# Designing a minibinder against a WWE domain-containing protein

The target is a WWE domain-containing protein from Mucorineae.

Target sequence: MAVEWVYASGSNWVRFDVESQHIIEELWLRDAATWFNSQSFRGPVYVDTSEMVVMYGSTAYTIARRSL

Starting binder sequence: SNAEAAELGFDLDAVLEAVERGDRRARNLSGYSPEQLRVISDALAEQGSANAWRVYYFQVVALIAENPSPELEELMREVRQRYKAAKRREAAQ

Backbone model:
């Protein structure tokens, strides 16, 4: 089953770039968290999938894993 | 401890109270050194709720985003582990 990773921007869900989605999927499978450079944010983000959060600077965004 | 915090020039009880409230408006961590942050972490390990650990964890993440250092990244990993442990303890109650 195909999946996608999205983040909440205001009242909208926005899809991460493909490379970010691959990294986030690996984090989710390992119950891990890491910093990485995301094209979607044009810079470093911290993702913790156990909390379903992406941090950019001091701002937290909810993330979700959706079936396609 | 309070004695360690006084030696390092900050009010530990005030910081712990702000973190326990979970109030994003109360304090940010931008003025604390890694040594001061470790004193806060140790105090939370003694008495911190899972919510307090979550607030503190993401405050440390935000601090690293602003001023990265290997010392802060090591602290963040420790804080995440302790947060997960606190969550597990509360879920078991």
């Amino acid at each position: 089953m195909a999946v996608e990773w999205v983040y909440a921007s205001g009242s909208n869900w926005v899809r991460f770039d493909v490379e970010s989605q691959h990294i986030i999927e690996e984090l989710w499978l390992r119950d891990a968290a890491t910093w990485f450079n995301s094209q979607s944010f044009r810079g470093p983000v911290y993702v913790d999938t156990s909390e379903m959060v992406v941090m950019y600077g001091s701002t937290a965004y909810t993330i979700a894993r959706r079936s396609l | 401890s309070n004695a360690e915090a006084a030696e390092l020039g900050f009010d530990l009880d005030a910081v712990l109270e702000a973190v326990e409230r979970g109030d994003r408006r109360a304090r940010n961590l931008s003025g604390y050194s890694p040594e001061q942050l470790r004193v806060i972490s140790d105090a939370l390990a003694e008495q911190g709720s899972a919510n307090a650990w979550r607030v503190y964890y993401f405050q440390v993440v935000a601090l690293i985003a602003e001023n990265p250092s290997p010392e802060l990244e090591e602290l963040m990993r420790e804080v995440r582990q302790r947060y997960k442990a606190a969550k597990r303890r509360e879920a078991a109650q």

All structures and binding changes described here are computed predictions, not laboratory measurements.

## Around the target's acidic residues

The first candidate changes the binder's R to K at position 54, M to F at 76 and K to I at 84. Predicted affinity after these substitutions is greatly reduced. In the starting design, binder R54 and K84 form salt bridges with target E51 and D31, respectively, while binder M76 rests against target Y46. The candidate cannot be placed reliably on the target, so its contacts are unknown, but isoleucine has no charge with which to pair with an aspartate.

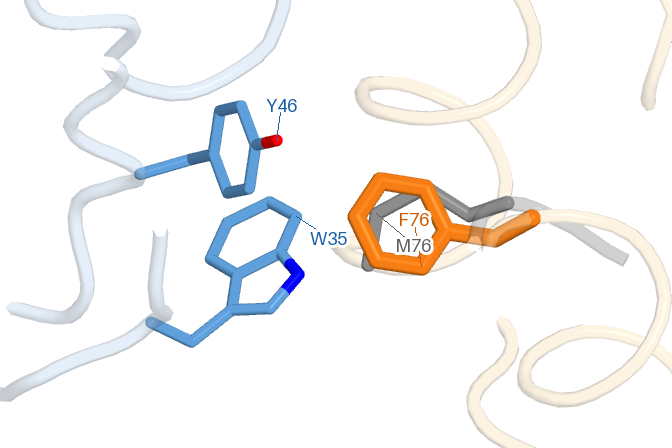
M to F at position 76 near target W35 and Y46, with the old side chain gray, the new one orange and target residues blue. In every panel, a dashed line is a polar contact in that particular model; the text goes by what most predictions agree on, which may be fewer bonds.

Next come R to M at position 54 and F to K at 58. This binder is predicted to hold the target far more loosely than the starting design, and no dependable bound arrangement emerges. Methionine cannot keep the salt bridge to target E51, and lysine puts a charge where phenylalanine lay against target E51, V53 and M55. Either change could be responsible.

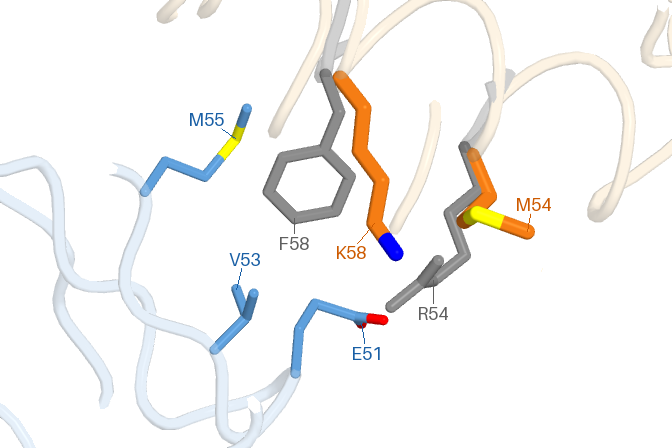
F to K at position 58 and R to M at 54, beside target E51, V53 and M55.

With A to N at position 62 and R to W at 80 in place, the binder is expected to fall far short of the starting design. Its position on the target becomes uncertain. Originally, binder A62 touches target S58, while binder R80 lies against target A33 and pairs with D48. A bulky, neutral tryptophan probably suits that acidic neighbourhood poorly, though the asparagine may also contribute.

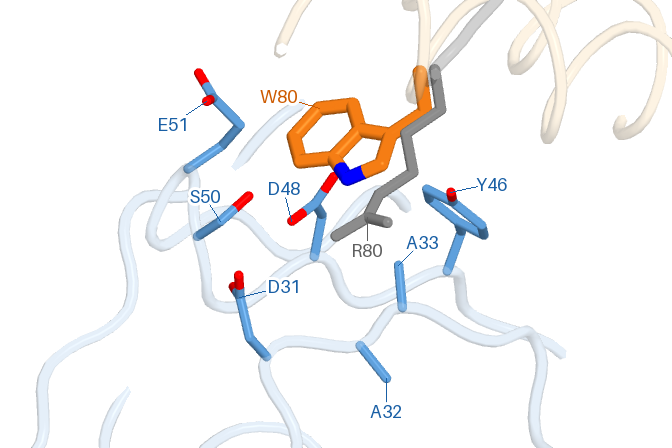
R to W at position 80, laid onto the earlier design's pose near target D31, A33 and D48.

Changing R to N at position 54 and I to Y at 64 weakens predicted binding. The short, neutral asparagine only grazes target E51, whereas tyrosine keeps isoleucine's contact with target W35. Binder R80 gains contacts with target D31 and A32, but binder A65 loses target G57. The missing salt bridge at position 54 is one plausible cost, and the starting design remains the best so far.

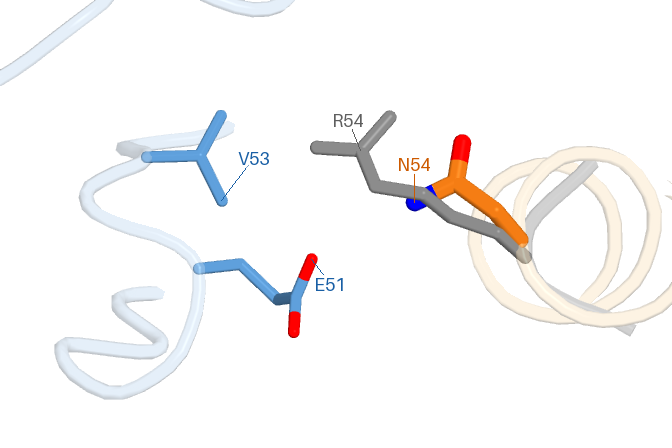
R to N at position 54, beside target E51 and V53.

## The target's W35, Y46 and M55 surface

The next candidate combines F to Y at position 58, Q to G at 59 and M to L at 76. Its computed affinity is improved. Tyrosine keeps the contact with target M55 and adds a hydrogen bond to E51, which phenylalanine's side chain cannot make. Leucine takes over methionine's place against target Y46, and position 59 has no lasting contact before or after. Binder R80 also gains a salt bridge to target D31. The added polar contacts may help, but the credit cannot be divided. All three substitutions carry forward into the best design so far.

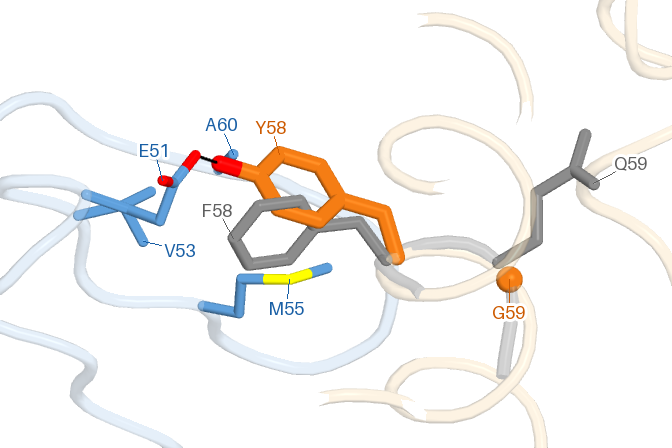
F to Y at position 58 and Q to G at 59, with target E51, V53, M55 and A60.

With R to A at position 54 and V to R at 61, the binder is modelled as binding much more loosely, and it has no reliable placement. Binder V61, on helix 4, normally nestles against target W35, Y46 and M55. Arginine would bring a long, charged side chain into this largely nonpolar patch, while alanine gives up the salt bridge to target E51.

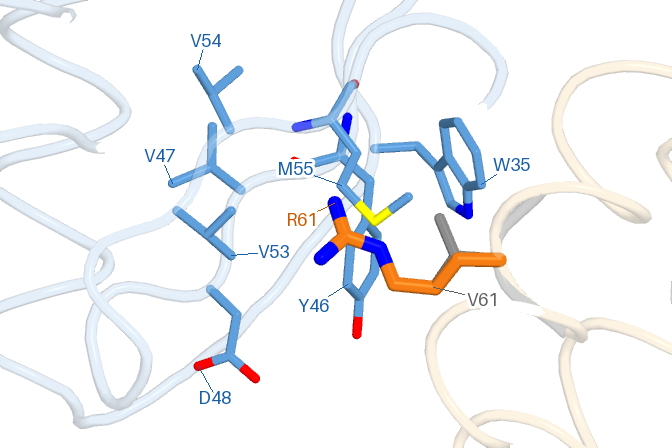
V to R at position 61, laid onto the earlier design's pose near target W35, Y46 and M55.

A candidate carrying R to K at position 54 and V to W at 61 is predicted to underperform the best design so far by a wide margin. Lysine keeps the positive charge but hardly reaches target E51. Tryptophan touches the same target residues as valine, yet neighbouring binder A62 loses target S58. The large ring may keep the helix from settling, so being hydrophobic is probably not enough here.

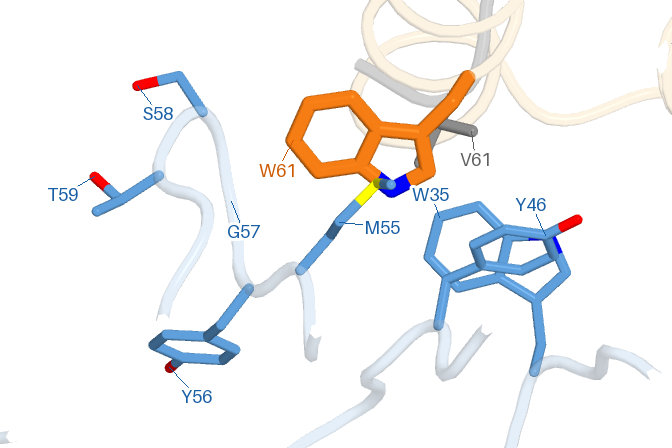
V to W at position 61, with target W35, Y46, M55 and S58.

Substituting Y to M at position 58, V to L at 61 and L to R at 76 weakens computed binding. Methionine loses the hydrogen bond to target E51 and only brushes V53 and M55. Leucine at 61 keeps target Y46 and M55 but misses W35. New hydrogen bonds join binder R76 to target Y46 and binder E73 to target W35, apparently without making up for the poorer fit.

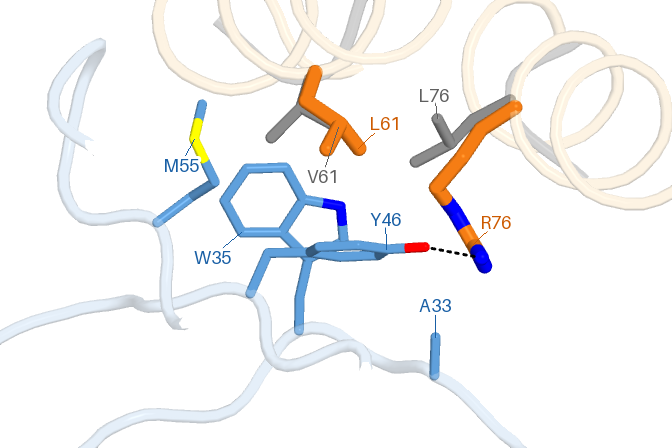
V to L at position 61 and L to R at 76, near target W35, Y46 and M55.

## Binder position 58 and its neighbours

After P to I at position 34 and Y to Q at 58, predicted affinity is improved. Glutamine still lies against target M55, although tyrosine's hydrogen bond to E51 is gone. Binder Y57 regains close packing with target D48, and binder E73 forms a hydrogen bond with target W35. A slimmer side chain at 58 may let its neighbours sit better. Position 34, in helix 3, has no persistent target contact, so any effect of replacing proline is presumably indirect, perhaps through the binder's fold. Both substitutions join the best design so far.

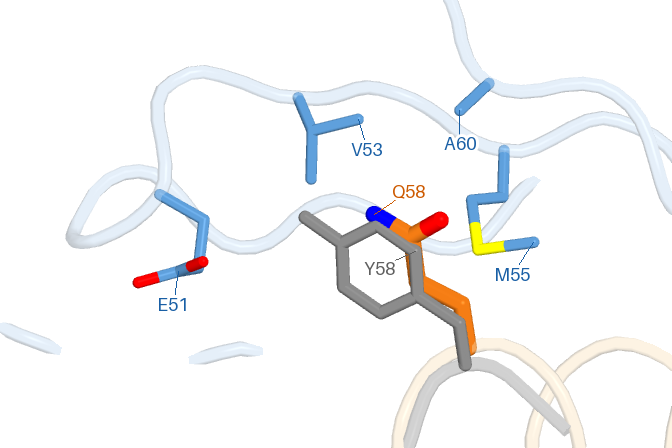
Y to Q at position 58, with target E51, V53, M55 and A60.

The following candidate pairs Q to Y at position 58 with V to L at 61. It is expected to bind far more loosely. Tyrosine restores the hydrogen bond to target E51, but leucine loses valine's contact with target M55. Packing also disappears between binder Y57, A62 and A65 and target D48, S58 and W35, respectively. Losses spread along the helix suggest that its whole face fits less well.

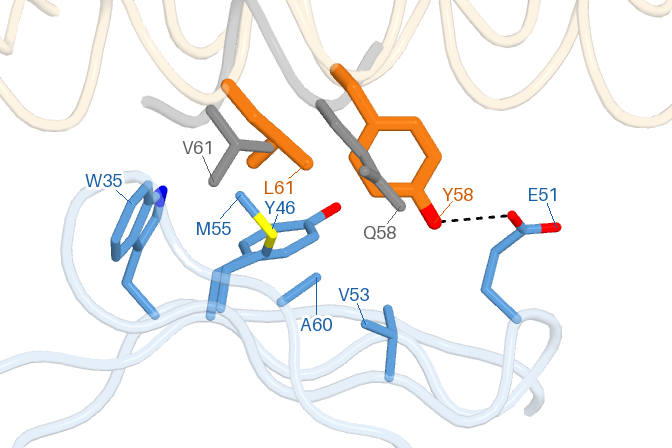
V to L at position 61 and Q to Y at 58, near target W35, Y46, E51 and M55.

With V to S at position 39, Q to Y at 58 and R to E at 88 in place, the binder underperforms the best design so far in the prediction. Tyrosine again bonds to target E51 and keeps M55, while positions 39 and 88 make no stable target contact in either form. The contacts do not explain the decline, and an extra hydrogen bond evidently guarantees no gain.

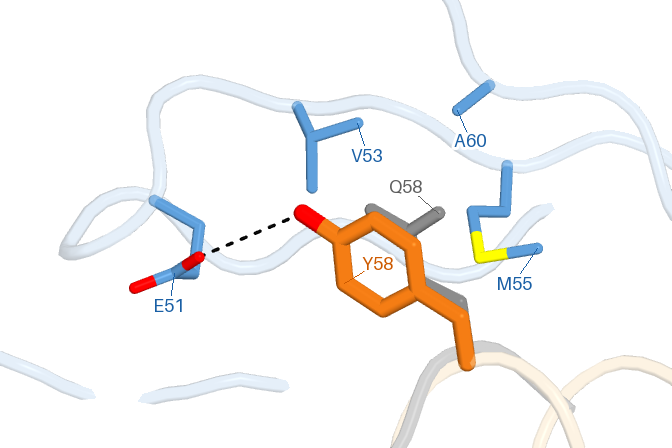
Q to Y at position 58, beside target E51, V53, M55 and A60.

Changing V to I at position 19, Y to L at 57 and Q to F at 58 greatly weakens modelled binding. Binder Y57 both packs against and hydrogen-bonds to target Y46 and D48, and leucine does neither. Binder R80 also loses its hold on target D31 and A32. Phenylalanine touches target V53 and M55, and binder R54 recovers a salt bridge to target E51 that the best design so far lacks. Position 19 makes no regular contact. Losing Y57 is the likeliest cause, though it is not tested alone.

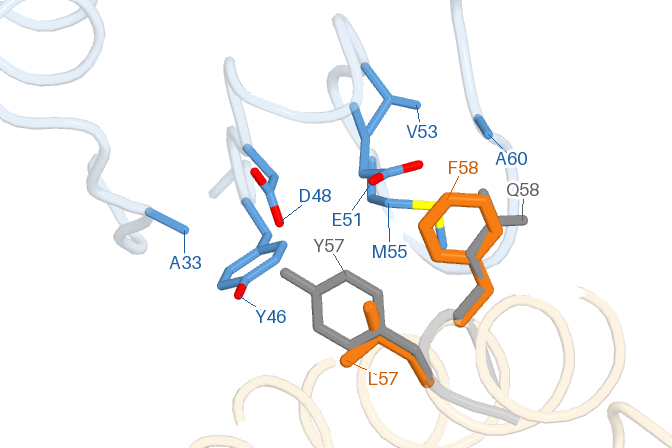
Q to F at position 58 and Y to L at 57, with target Y46, D48, V53 and M55.

## Along binder helices 4 and 5

Predicted affinity after E to D at position 73 and R to Y at 80 is sharply reduced, and the bound arrangement is uncertain. In the best design so far, binder R80 forms salt bridges with target D31 and D48, bonds to the D31 backbone and lies along A32 and A33. Neutral tyrosine cannot reproduce that network. The shorter aspartate may also struggle to keep glutamate's hydrogen bond to target W35.

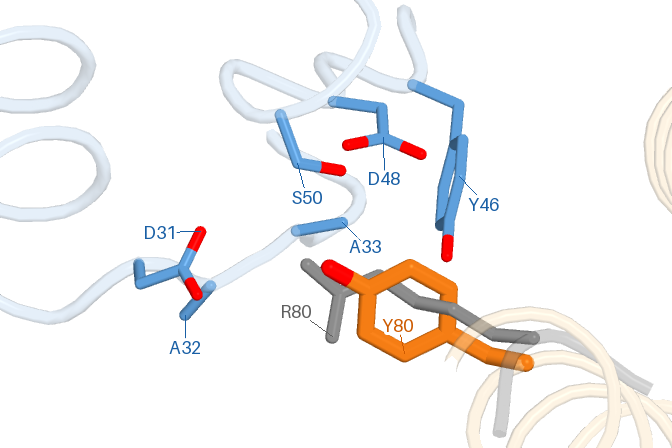
R to Y at position 80, near target D31, A32, A33 and D48.

Another candidate has E to F at position 73, L to Y at 76 and Y to L at 83. It is computed to bind much more loosely. Phenylalanine trades the hydrogen bond to target W35 for packing, and leucine touches target E51 without tyrosine's hydrogen bond. The new binder Y76 contacts target W35 and bonds to Y46, and binder R54 and K87 gain polar contacts. However, binder A65 loses target W35 and G57, and binder Y57 no longer packs against target D48. The added rings on helix 5 may displace helix 4.

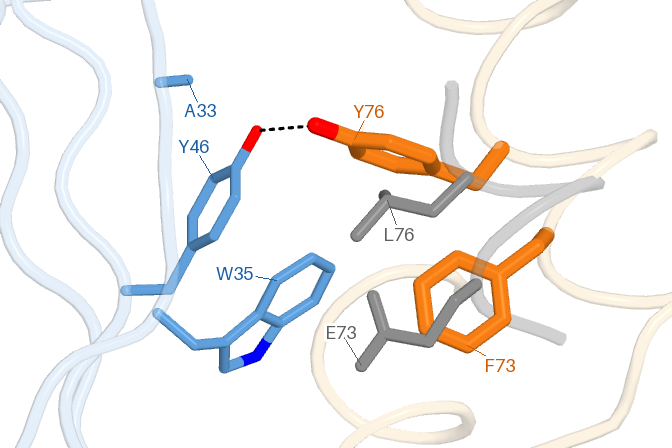
L to Y at position 76 and E to F at 73, with target A33, W35 and Y46.

With V to M at position 61, A to W at 62 and I to M at 64, the binder is predicted to do far worse than the best design so far. Binder M64 keeps target W35, and binder W62 adds a hydrogen bond to the backbone of target S58. But positions 61 and 73 lose target W35, and binder Q58 loses target M55. Extra bulk again seems to disturb a closely fitting face.

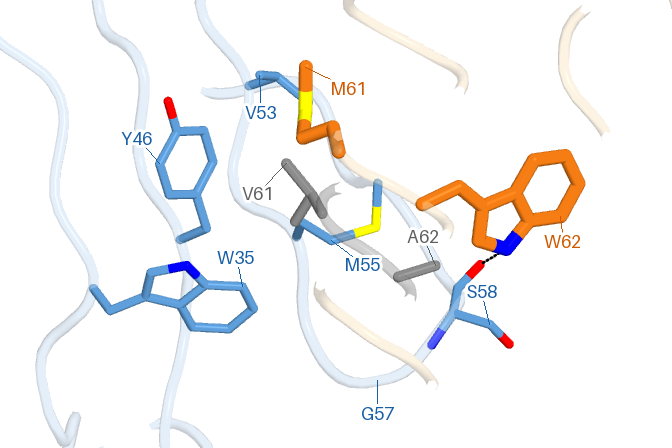
V to M at position 61 and A to W at 62, near target W35, Y46, M55 and S58.

Together, A to T at position 62, I to L at 64 and R to D at 80 severely weaken predicted binding. No trustworthy placement shows whether positions 62 and 64 still meet target S58 and W35. Aspartate would put a negative charge where arginine paired with target D31 and D48, so lost salt bridges and repulsion are reasonable suspects.

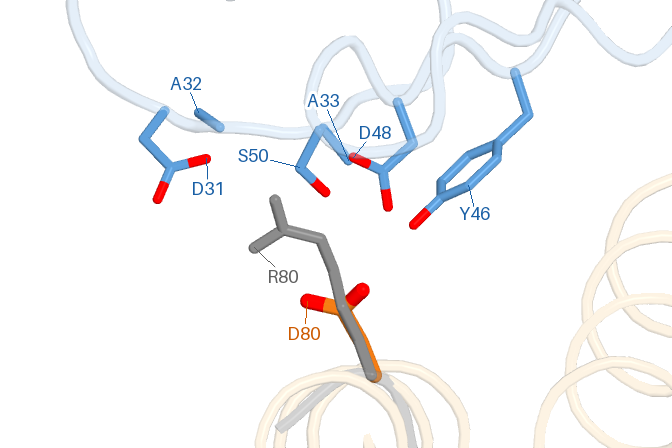
R to D at position 80, laid onto the earlier design's pose near target D31, A33 and D48.

After Q to K at position 58, E to R at 78 and K to M at 87, expected affinity is greatly reduced. Lysine at 58 keeps the contact with target M55, and position 78 has no sustained contact either way. Methionine at 87 loses the salt bridge to target E51. That loss may matter, as may placing a charge against the target's nonpolar M55.

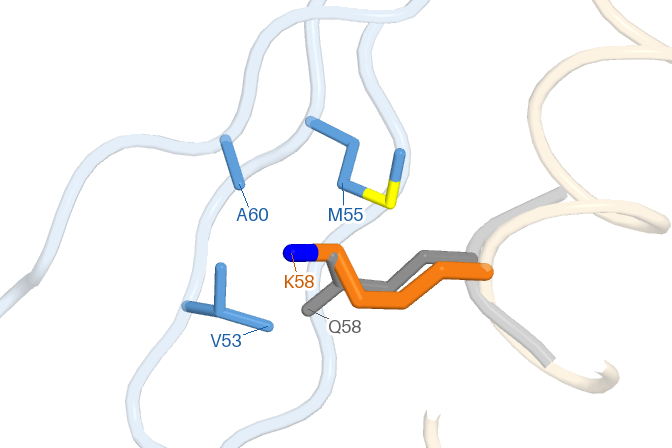
Q to K at position 58, beside target V53, M55 and A60.

## The whole interface

The best design overall comes from the ninth candidate. Relative to the start, it carries P to I at position 34, F to Q at 58, Q to G at 59 and M to L at 76. It is predicted to bind far better than the starting design, with a confidently modelled interface.

Final binder sequence: SNAEAAELGFDLDAVLEAVERGDRRARNLSGYSIEQLRVISDALAEQGSANAWRVYYQGVVALIAENPSPELEELLREVRQRYKAAKRREAAQ

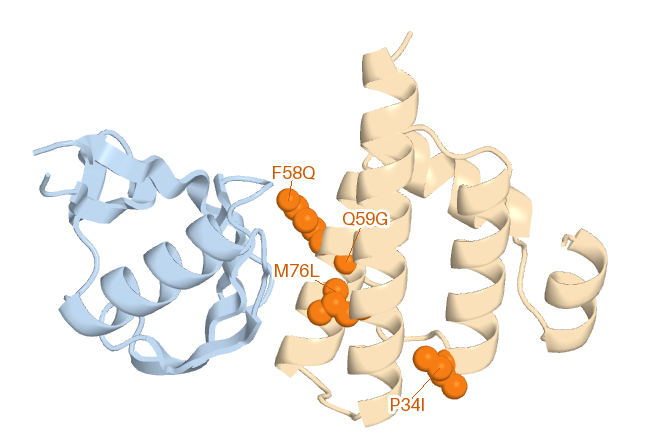
The final complex, with the target pale blue, the binder pale orange and side chains that differ from the start as orange spheres.

Every candidate changes several residues, so preferences at single positions remain inferences. On binder helix 4, the predictions favor a compact nonpolar face: V61 against target W35, Y46 and M55, I64 against target W35, and alanines at 62 and 65 beside target S58 and G57. Every candidate with a larger residue at 61 fares worse. Tyrosine at 57 supplies both packing and hydrogen bonds to target Y46 and D48, while neutral glutamine at 58 suits the edge of target M55.

On helix 5, the predictions favor leucine at 76 against target Y46, hydrogen-bonding E73 and Y83 facing target W35 and E51, and positive charges facing the target's acids. Binder R80 spans target D31 and D48, while binder K84 and K87 pair with target D31 and E51. Binder R54 is also worth keeping: although it is absent from the final contacts, every candidate replacing it fares worse. The changes to avoid are removing these positive charges, giving up the tyrosine at 57, and adding bulk or charge at position 61.